Q: What surface does this minibinder cover on the HK97-gp10 family putative phage morphogenesis protein from Burkholderiaceae?

The target is MKEFKSFGAFANHLRRLSAEMPAVTAFVAECIGEHVEKRAKDSIGHYQSSAGAFPAWSPLRPSTEARKAALGYPADAPLLATGEMRDSISHTVVRRMLSASVVVGSPDQKMVYHEFGTSKMPPRPVLGPAMFHAKEDIERIGAVTLFAFLAGKTWRLKK

The starting binder is SETLFPEMYAKAFRLMAKKAKSKKELEETLKYLNLFLTFLNMELAEIDPESEEGKFIKQLLKILKKVRKDIIKKIKNA

Predicted complex (target, then binder):
Amino acid sequence: MKEFKSFGAFANHLRRLSAEMPAVTAFVAECIGEHVEKRAKDSIGHYQSSAGAFPAWSPLRPSTEARKAALGYPADAPLLATGEMRDSISHTVVRRMLSASVVVGSPDQKMVYHEFGTSKMPPRPVLGPAMFHAKEDIERIGAVTLFAFLAGKTWRLKK
Amino acid sequence: SETLFPEMYAKAFRLMAKKAKSKKELEETLKYLNLFLTFLNMELAEIDPESEEGKFIKQLLKILKKVRKDIIKKIKNA
């Protein structure tokens, strides 16, 4: 066996994988969720350039800026008034052994309208671009964590 | 809105191989990949292969076997 010196050592490595892999995948999924959520929240109030297939944010109409100013909100901060929509963004991890699902979203209906646009307003997507921009960091977070775990090292390094 | 992907595991092993500074480090990467492939086969044998996790493992095995071939080629050329 060119990978390991003894069957006992090989069996111990397999036992560790079985016992610990679910915790490793959950940790990676949580880090991804936190990262994407932060990116999504940070984009609100700031005009976004295009991101892959996601369009850049169109300027607010002058009437919209005037109405926001009259209400005491930042007139030049798209999608940002009270901050309620931004603060409603959250993530949830659905844990499995080798896979995990991460959902980043909001119960606020305005998010759907902005993500896809309507017949009367252009799209100003929040969630799609957050995931698009996070892609390399997500892959690196997974790779670094998995590498540390497989090498028998401390793998909860983000904390 | 997204699920952890089999490609994430593949990229982890490809990154390990890319960071390897010697033939010995490439062989170490291959050792861990072979261990992980063995683990996946054992897990697949104990679950319903048509379950969500079973389908994930089958897809992961397919992708990682390709990564394994690429690492073996890199070792031969090192």

A: Its three helices cover a mostly helical, largely nonpolar surface. This includes the target's Phe4, Phe10, Leu17 and Met21, a loop around Leu98, and a helical stretch from Ile138 to Ala151. All structures and binding effects described here come from prediction rather than measurement.

Q: What does L35A do in the first round?

A: It is predicted to strengthen binding. In the binder's second helix, Leu35 contacts the target's Phe4, Phe10, His13, Leu14 and Leu17. Alanine keeps only the phenylalanines, while binder Tyr32 gains Phe4 and His13, so the smaller residue may let its neighbour settle closer. This variant becomes the incumbent, the best design so far and the base for further changes.

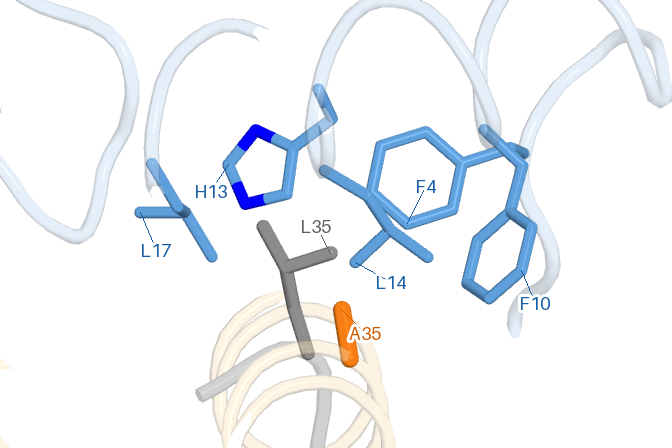
L35A is shown with the old side chain gray, the new one orange, and target Phe4, Phe10, His13, Leu14 and Leu17 blue. Throughout, dashed lines are the polar contacts of just the one model drawn; the text follows the consensus of the predictions, so the two can differ.

Q: And K19E, in the first helix?

A: Predicted affinity is about level, so the incumbent stays. Lys19 rests against target Phe147, which glutamate hardly reaches, suggesting that this contact contributes little.

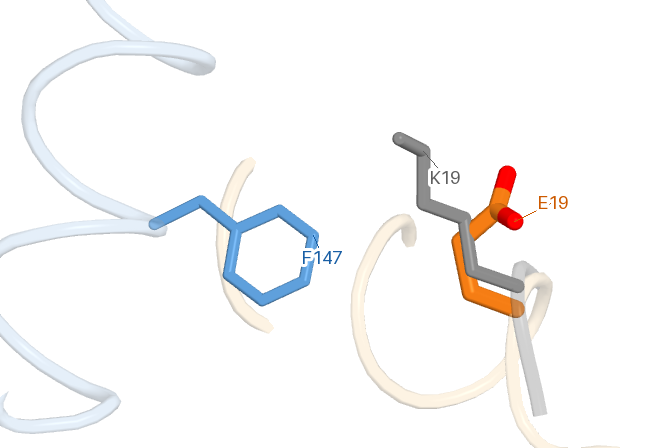
K19E is shown beside target Phe147.

Q: What about T38A, in the second helix?

A: It is predicted to weaken binding and is dropped. Thr38 lies against target Phe10, and alanine is probably too short to cover that ring.

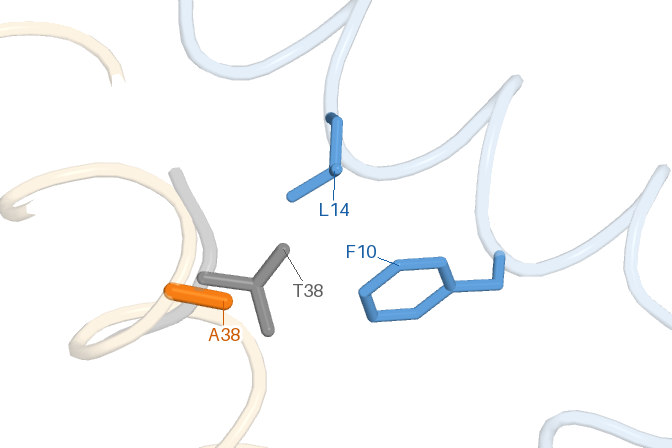
T38A appears with target Phe10 and Leu14.

Q: How does K31W fare, earlier in that helix?

A: It is predicted to be tolerated, without displacing the incumbent. Lysine contacts the target's Lys2, Glu3 and Phe4; tryptophan keeps Phe4 and reaches Ala9, Phe10 and His13 instead. Binder Ala35 loses Phe4, so gains and losses may cancel.

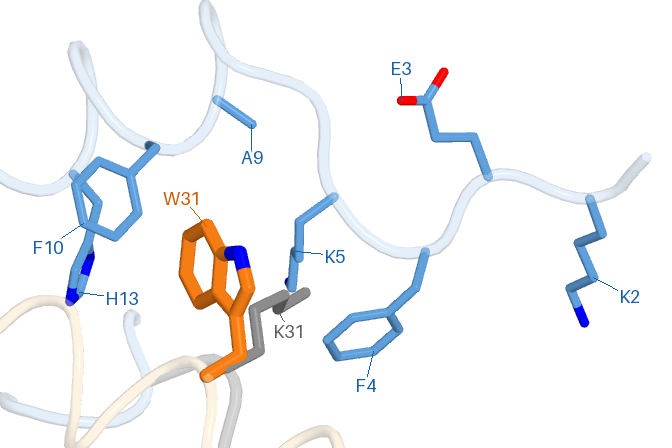
K31W is drawn among target Lys2, Glu3, Phe4, Ala9, Phe10 and His13.

Q: What happens with F39I?

A: Predicted affinity decreases sharply, and Phe39 stays. From the second helix, its ring meets the target's Leu17, Ser18 and Leu98. With isoleucine, no reliable binding arrangement emerges, perhaps because a shorter, branched side chain cannot span the target's helix and loop.

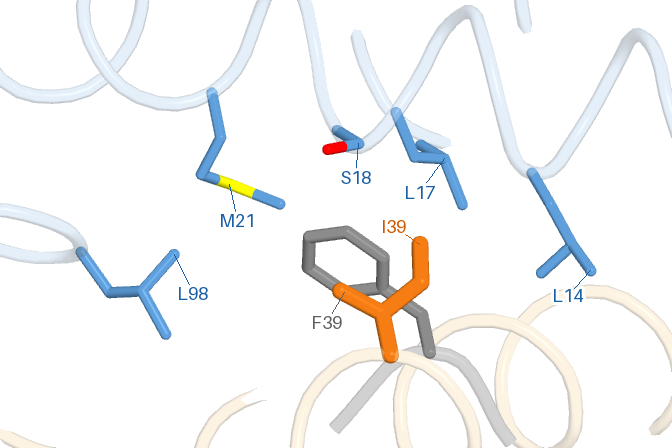
F39I is shown with target Leu14, Leu17, Ser18, Met21 and Leu98.

Q: Back at position 38, what about T38I?

A: It scores about level with the incumbent, so threonine remains. Both residues contact target Phe10. Together with the alanine result, this suggests that bulk matters here more than the hydroxyl.

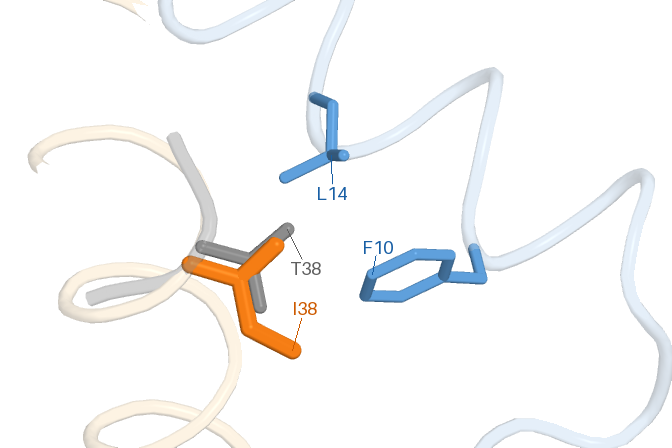
T38I appears beside target Phe10 and Leu14.

Q: What does the charge reversal E43K do?

A: Predicted binding hardly changes, and it is not kept. Either side chain at this second-helix position only grazes the target's uncharged Ser18 and Met97, which may explain the indifference to charge.

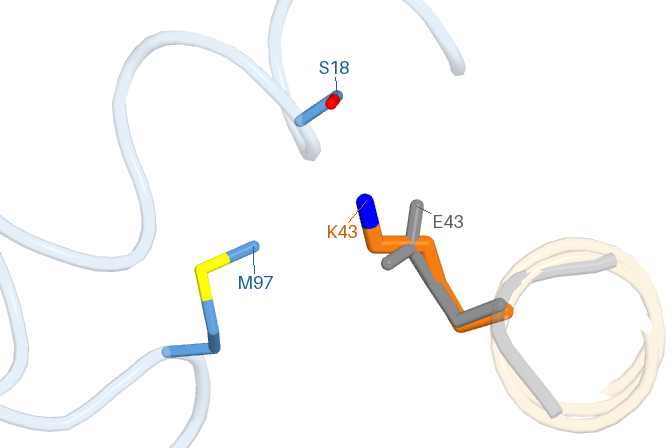
E43K is drawn with target Ser18 and Met97.

Q: And E7R, in the first helix?

A: Predicted affinity increases, making this the incumbent. Glu7 has no stable target contact, whereas arginine forms a salt bridge with target Glu139. Its long, positive side chain plausibly suits that acidic site, which binder Lys11 also contacts.

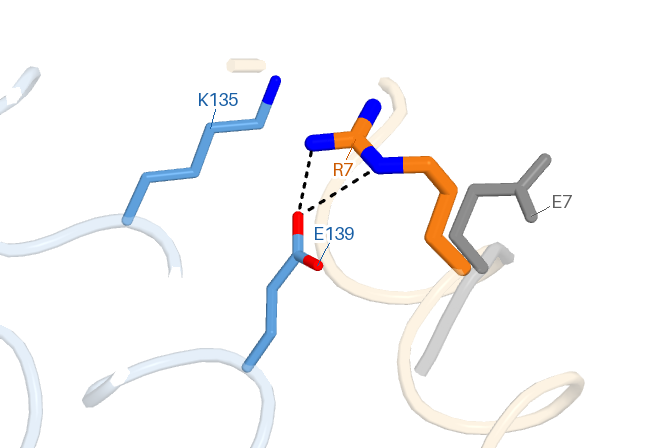
E7R is shown near target Lys135 and Glu139.

Q: How about F36K, in the second helix?

A: It is predicted to be severely damaging and is discarded. Phe36 sits against the target's Met21 and Leu150, while the lysine variant cannot be placed with confidence. Burying a charge among those nonpolar groups is probably costly.

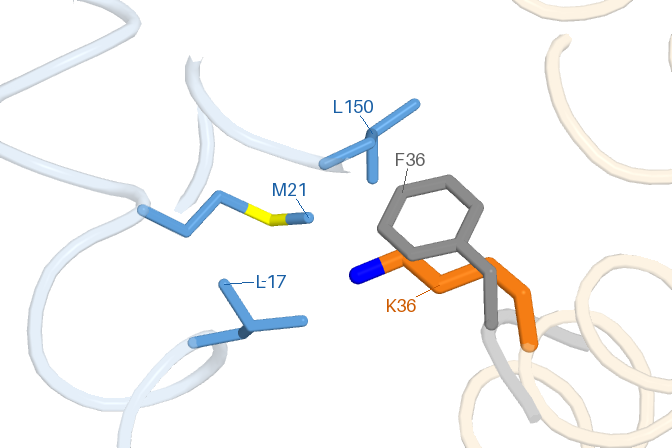
F36K appears with target Leu17, Met21 and Leu150.

Q: What comes of K31M?

A: It is predicted to improve binding and is carried forward. In the current incumbent, Lys31 only brushes target Phe4; methionine lies along Lys2, Glu3 and Phe4. Binder Glu27 and Glu28 also gain target Met1 and Lys2, respectively, though other contacts with Met1 disappear. A flexible, uncharged chain may fit this terminal segment better than lysine or bulky tryptophan.

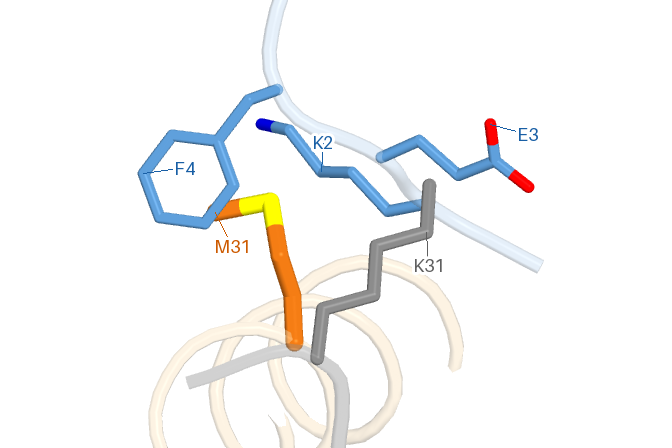
K31M is drawn beside target Lys2, Glu3 and Phe4.

Q: And Y32F, next door?

A: The change is predicted to be neutral, so tyrosine stays. Both rings contact the target's Phe4, His13 and Ala151. Phenylalanine loses the hydrogen bond to the Ala151 backbone, which apparently adds little.

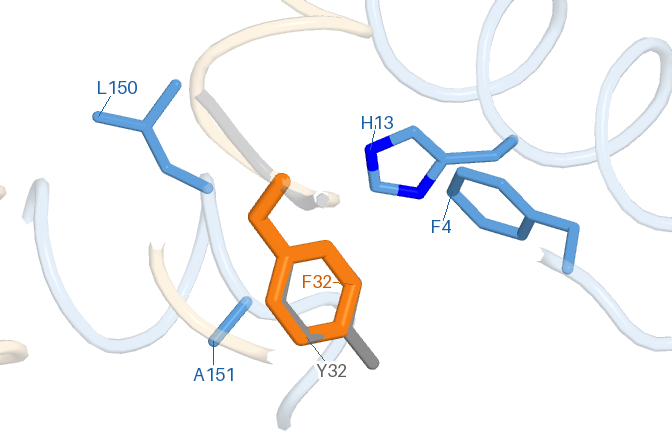
Y32F is shown among target Phe4, His13, Leu150 and Ala151.

Q: What about I47V, in the loop after the second helix?

A: It scores about the same as the incumbent, which stands. Valine gives up only a marginal contact with target Met97.

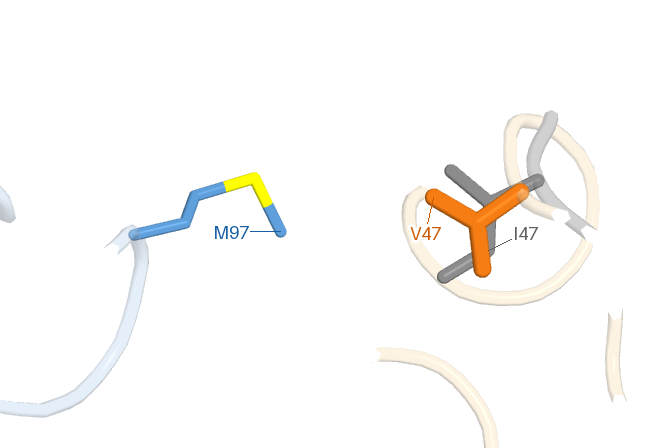
I47V appears near target Met97.

Q: How does E46K compare?

A: Predicted affinity is essentially unchanged, and glutamate is retained. At this late position in the second helix, neither residue touches the target consistently.

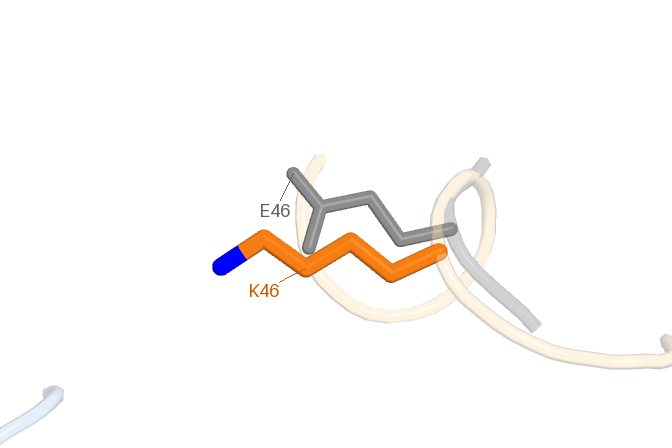
E46K is shown with no target residue close enough to draw.

Q: What does F13Y do in the first helix?

A: It is predicted to impair binding greatly and is rejected. Both rings contact target Leu150, but binder Glu27, Glu28 and Met31 lose contacts with the target's first two residues, while some contacts form elsewhere. A hydroxyl in nonpolar surroundings may be costly, though the contacts do not clearly explain so large a drop.

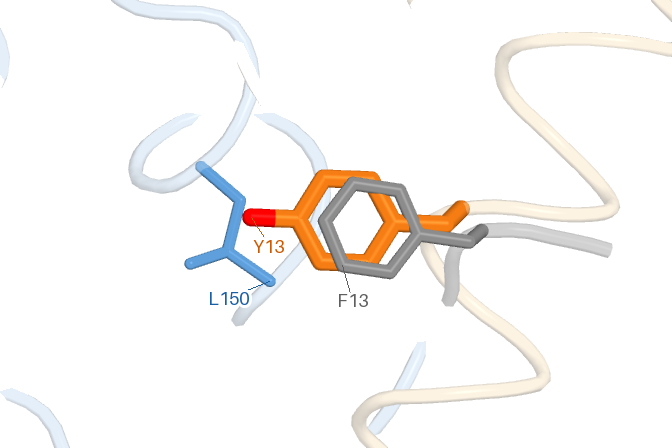
F13Y is drawn beside target Leu150.

Q: And F36V?

A: It scores far below the incumbent, so Phe36 stays. The prediction gives no dependable placement for this variant. Since nonpolar valine fares poorly, as lysine does, spanning target Met21 and Leu150 seems to require size as well as hydrophobicity.

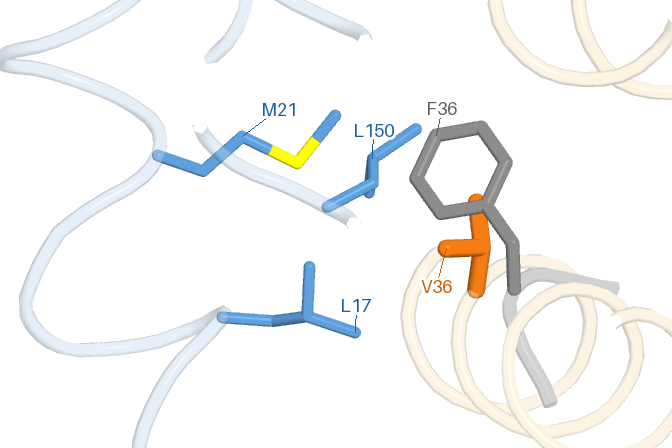
F36V is shown with target Leu17, Met21 and Leu150.

Q: What about S1E, at the binder's tip?

A: Predicted affinity decreases, and serine is kept. Ser1 has no persistent target contact, while glutamate reaches target Met131. That added contact does not itself explain the decline.

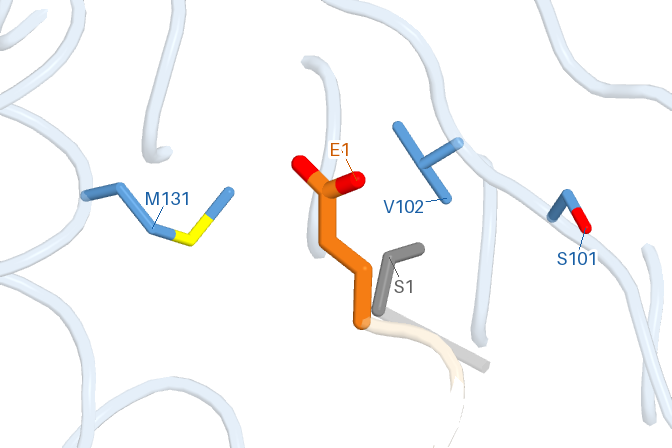
S1E appears with target Ser101, Val102 and Met131.

Q: How does P6H fare?

A: It is predicted to be advantageous and joins the incumbent. Neither residue makes steady contact with the target, although binder Glu43 gains target Met97. Replacing proline might ease the geometry of the first helix, but the contacts leave the cause uncertain.

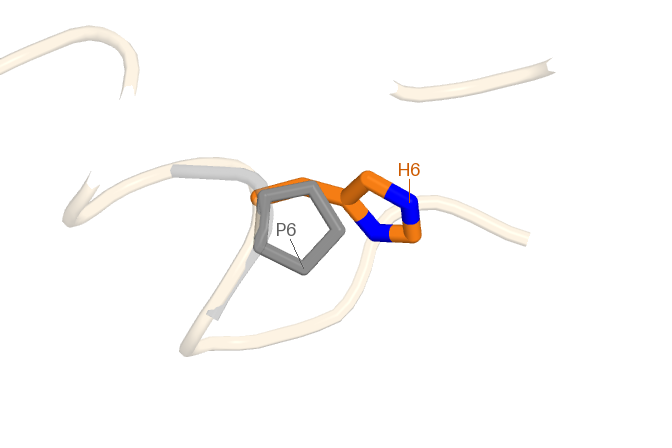
P6H is shown with no target residue near enough to include.

Q: Which design ranks highest overall?

A: The one combining L35A, E7R, K31M and P6H. It scores far above the start, with a confidently predicted interface.

Its sequence is SETLFHRMYAKAFRLMAKKAKSKKELEETLMYLNAFLTFLNMELAEIDPESEEGKFIKQLLKILKKVRKDIIKKIKNA

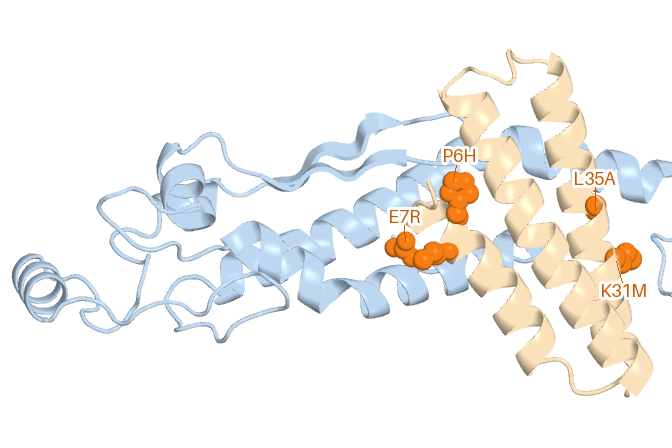
The whole final complex is shown with the target pale blue, the binder pale orange, and side chains that differ from the start as orange spheres.

Q: What does this target want from a binder?

A: The predictions favor a core of binder phenylalanines: Phe13 against target Leu150, Phe36 against Met21 and Leu150, and Phe39 between the Leu17 helix and Leu98. Around the target's Phe4 and Phe10, they favor a small alanine at binder position 35, flexible methionine at 31, and the bulk of threonine or isoleucine at 38; tyrosine and phenylalanine serve equally at 32. They also prefer arginine at 7, opposite target Glu139, and histidine over proline at 6.

Charge reversals at binder positions 19, 43 and 46 make little predicted difference. The changes to avoid are alanine at 38, glutamate at 1 and, above all, those that add a hydroxyl to Phe13, put a charge at 36, or swap the ring at 36 or 39 for a smaller branched side chain.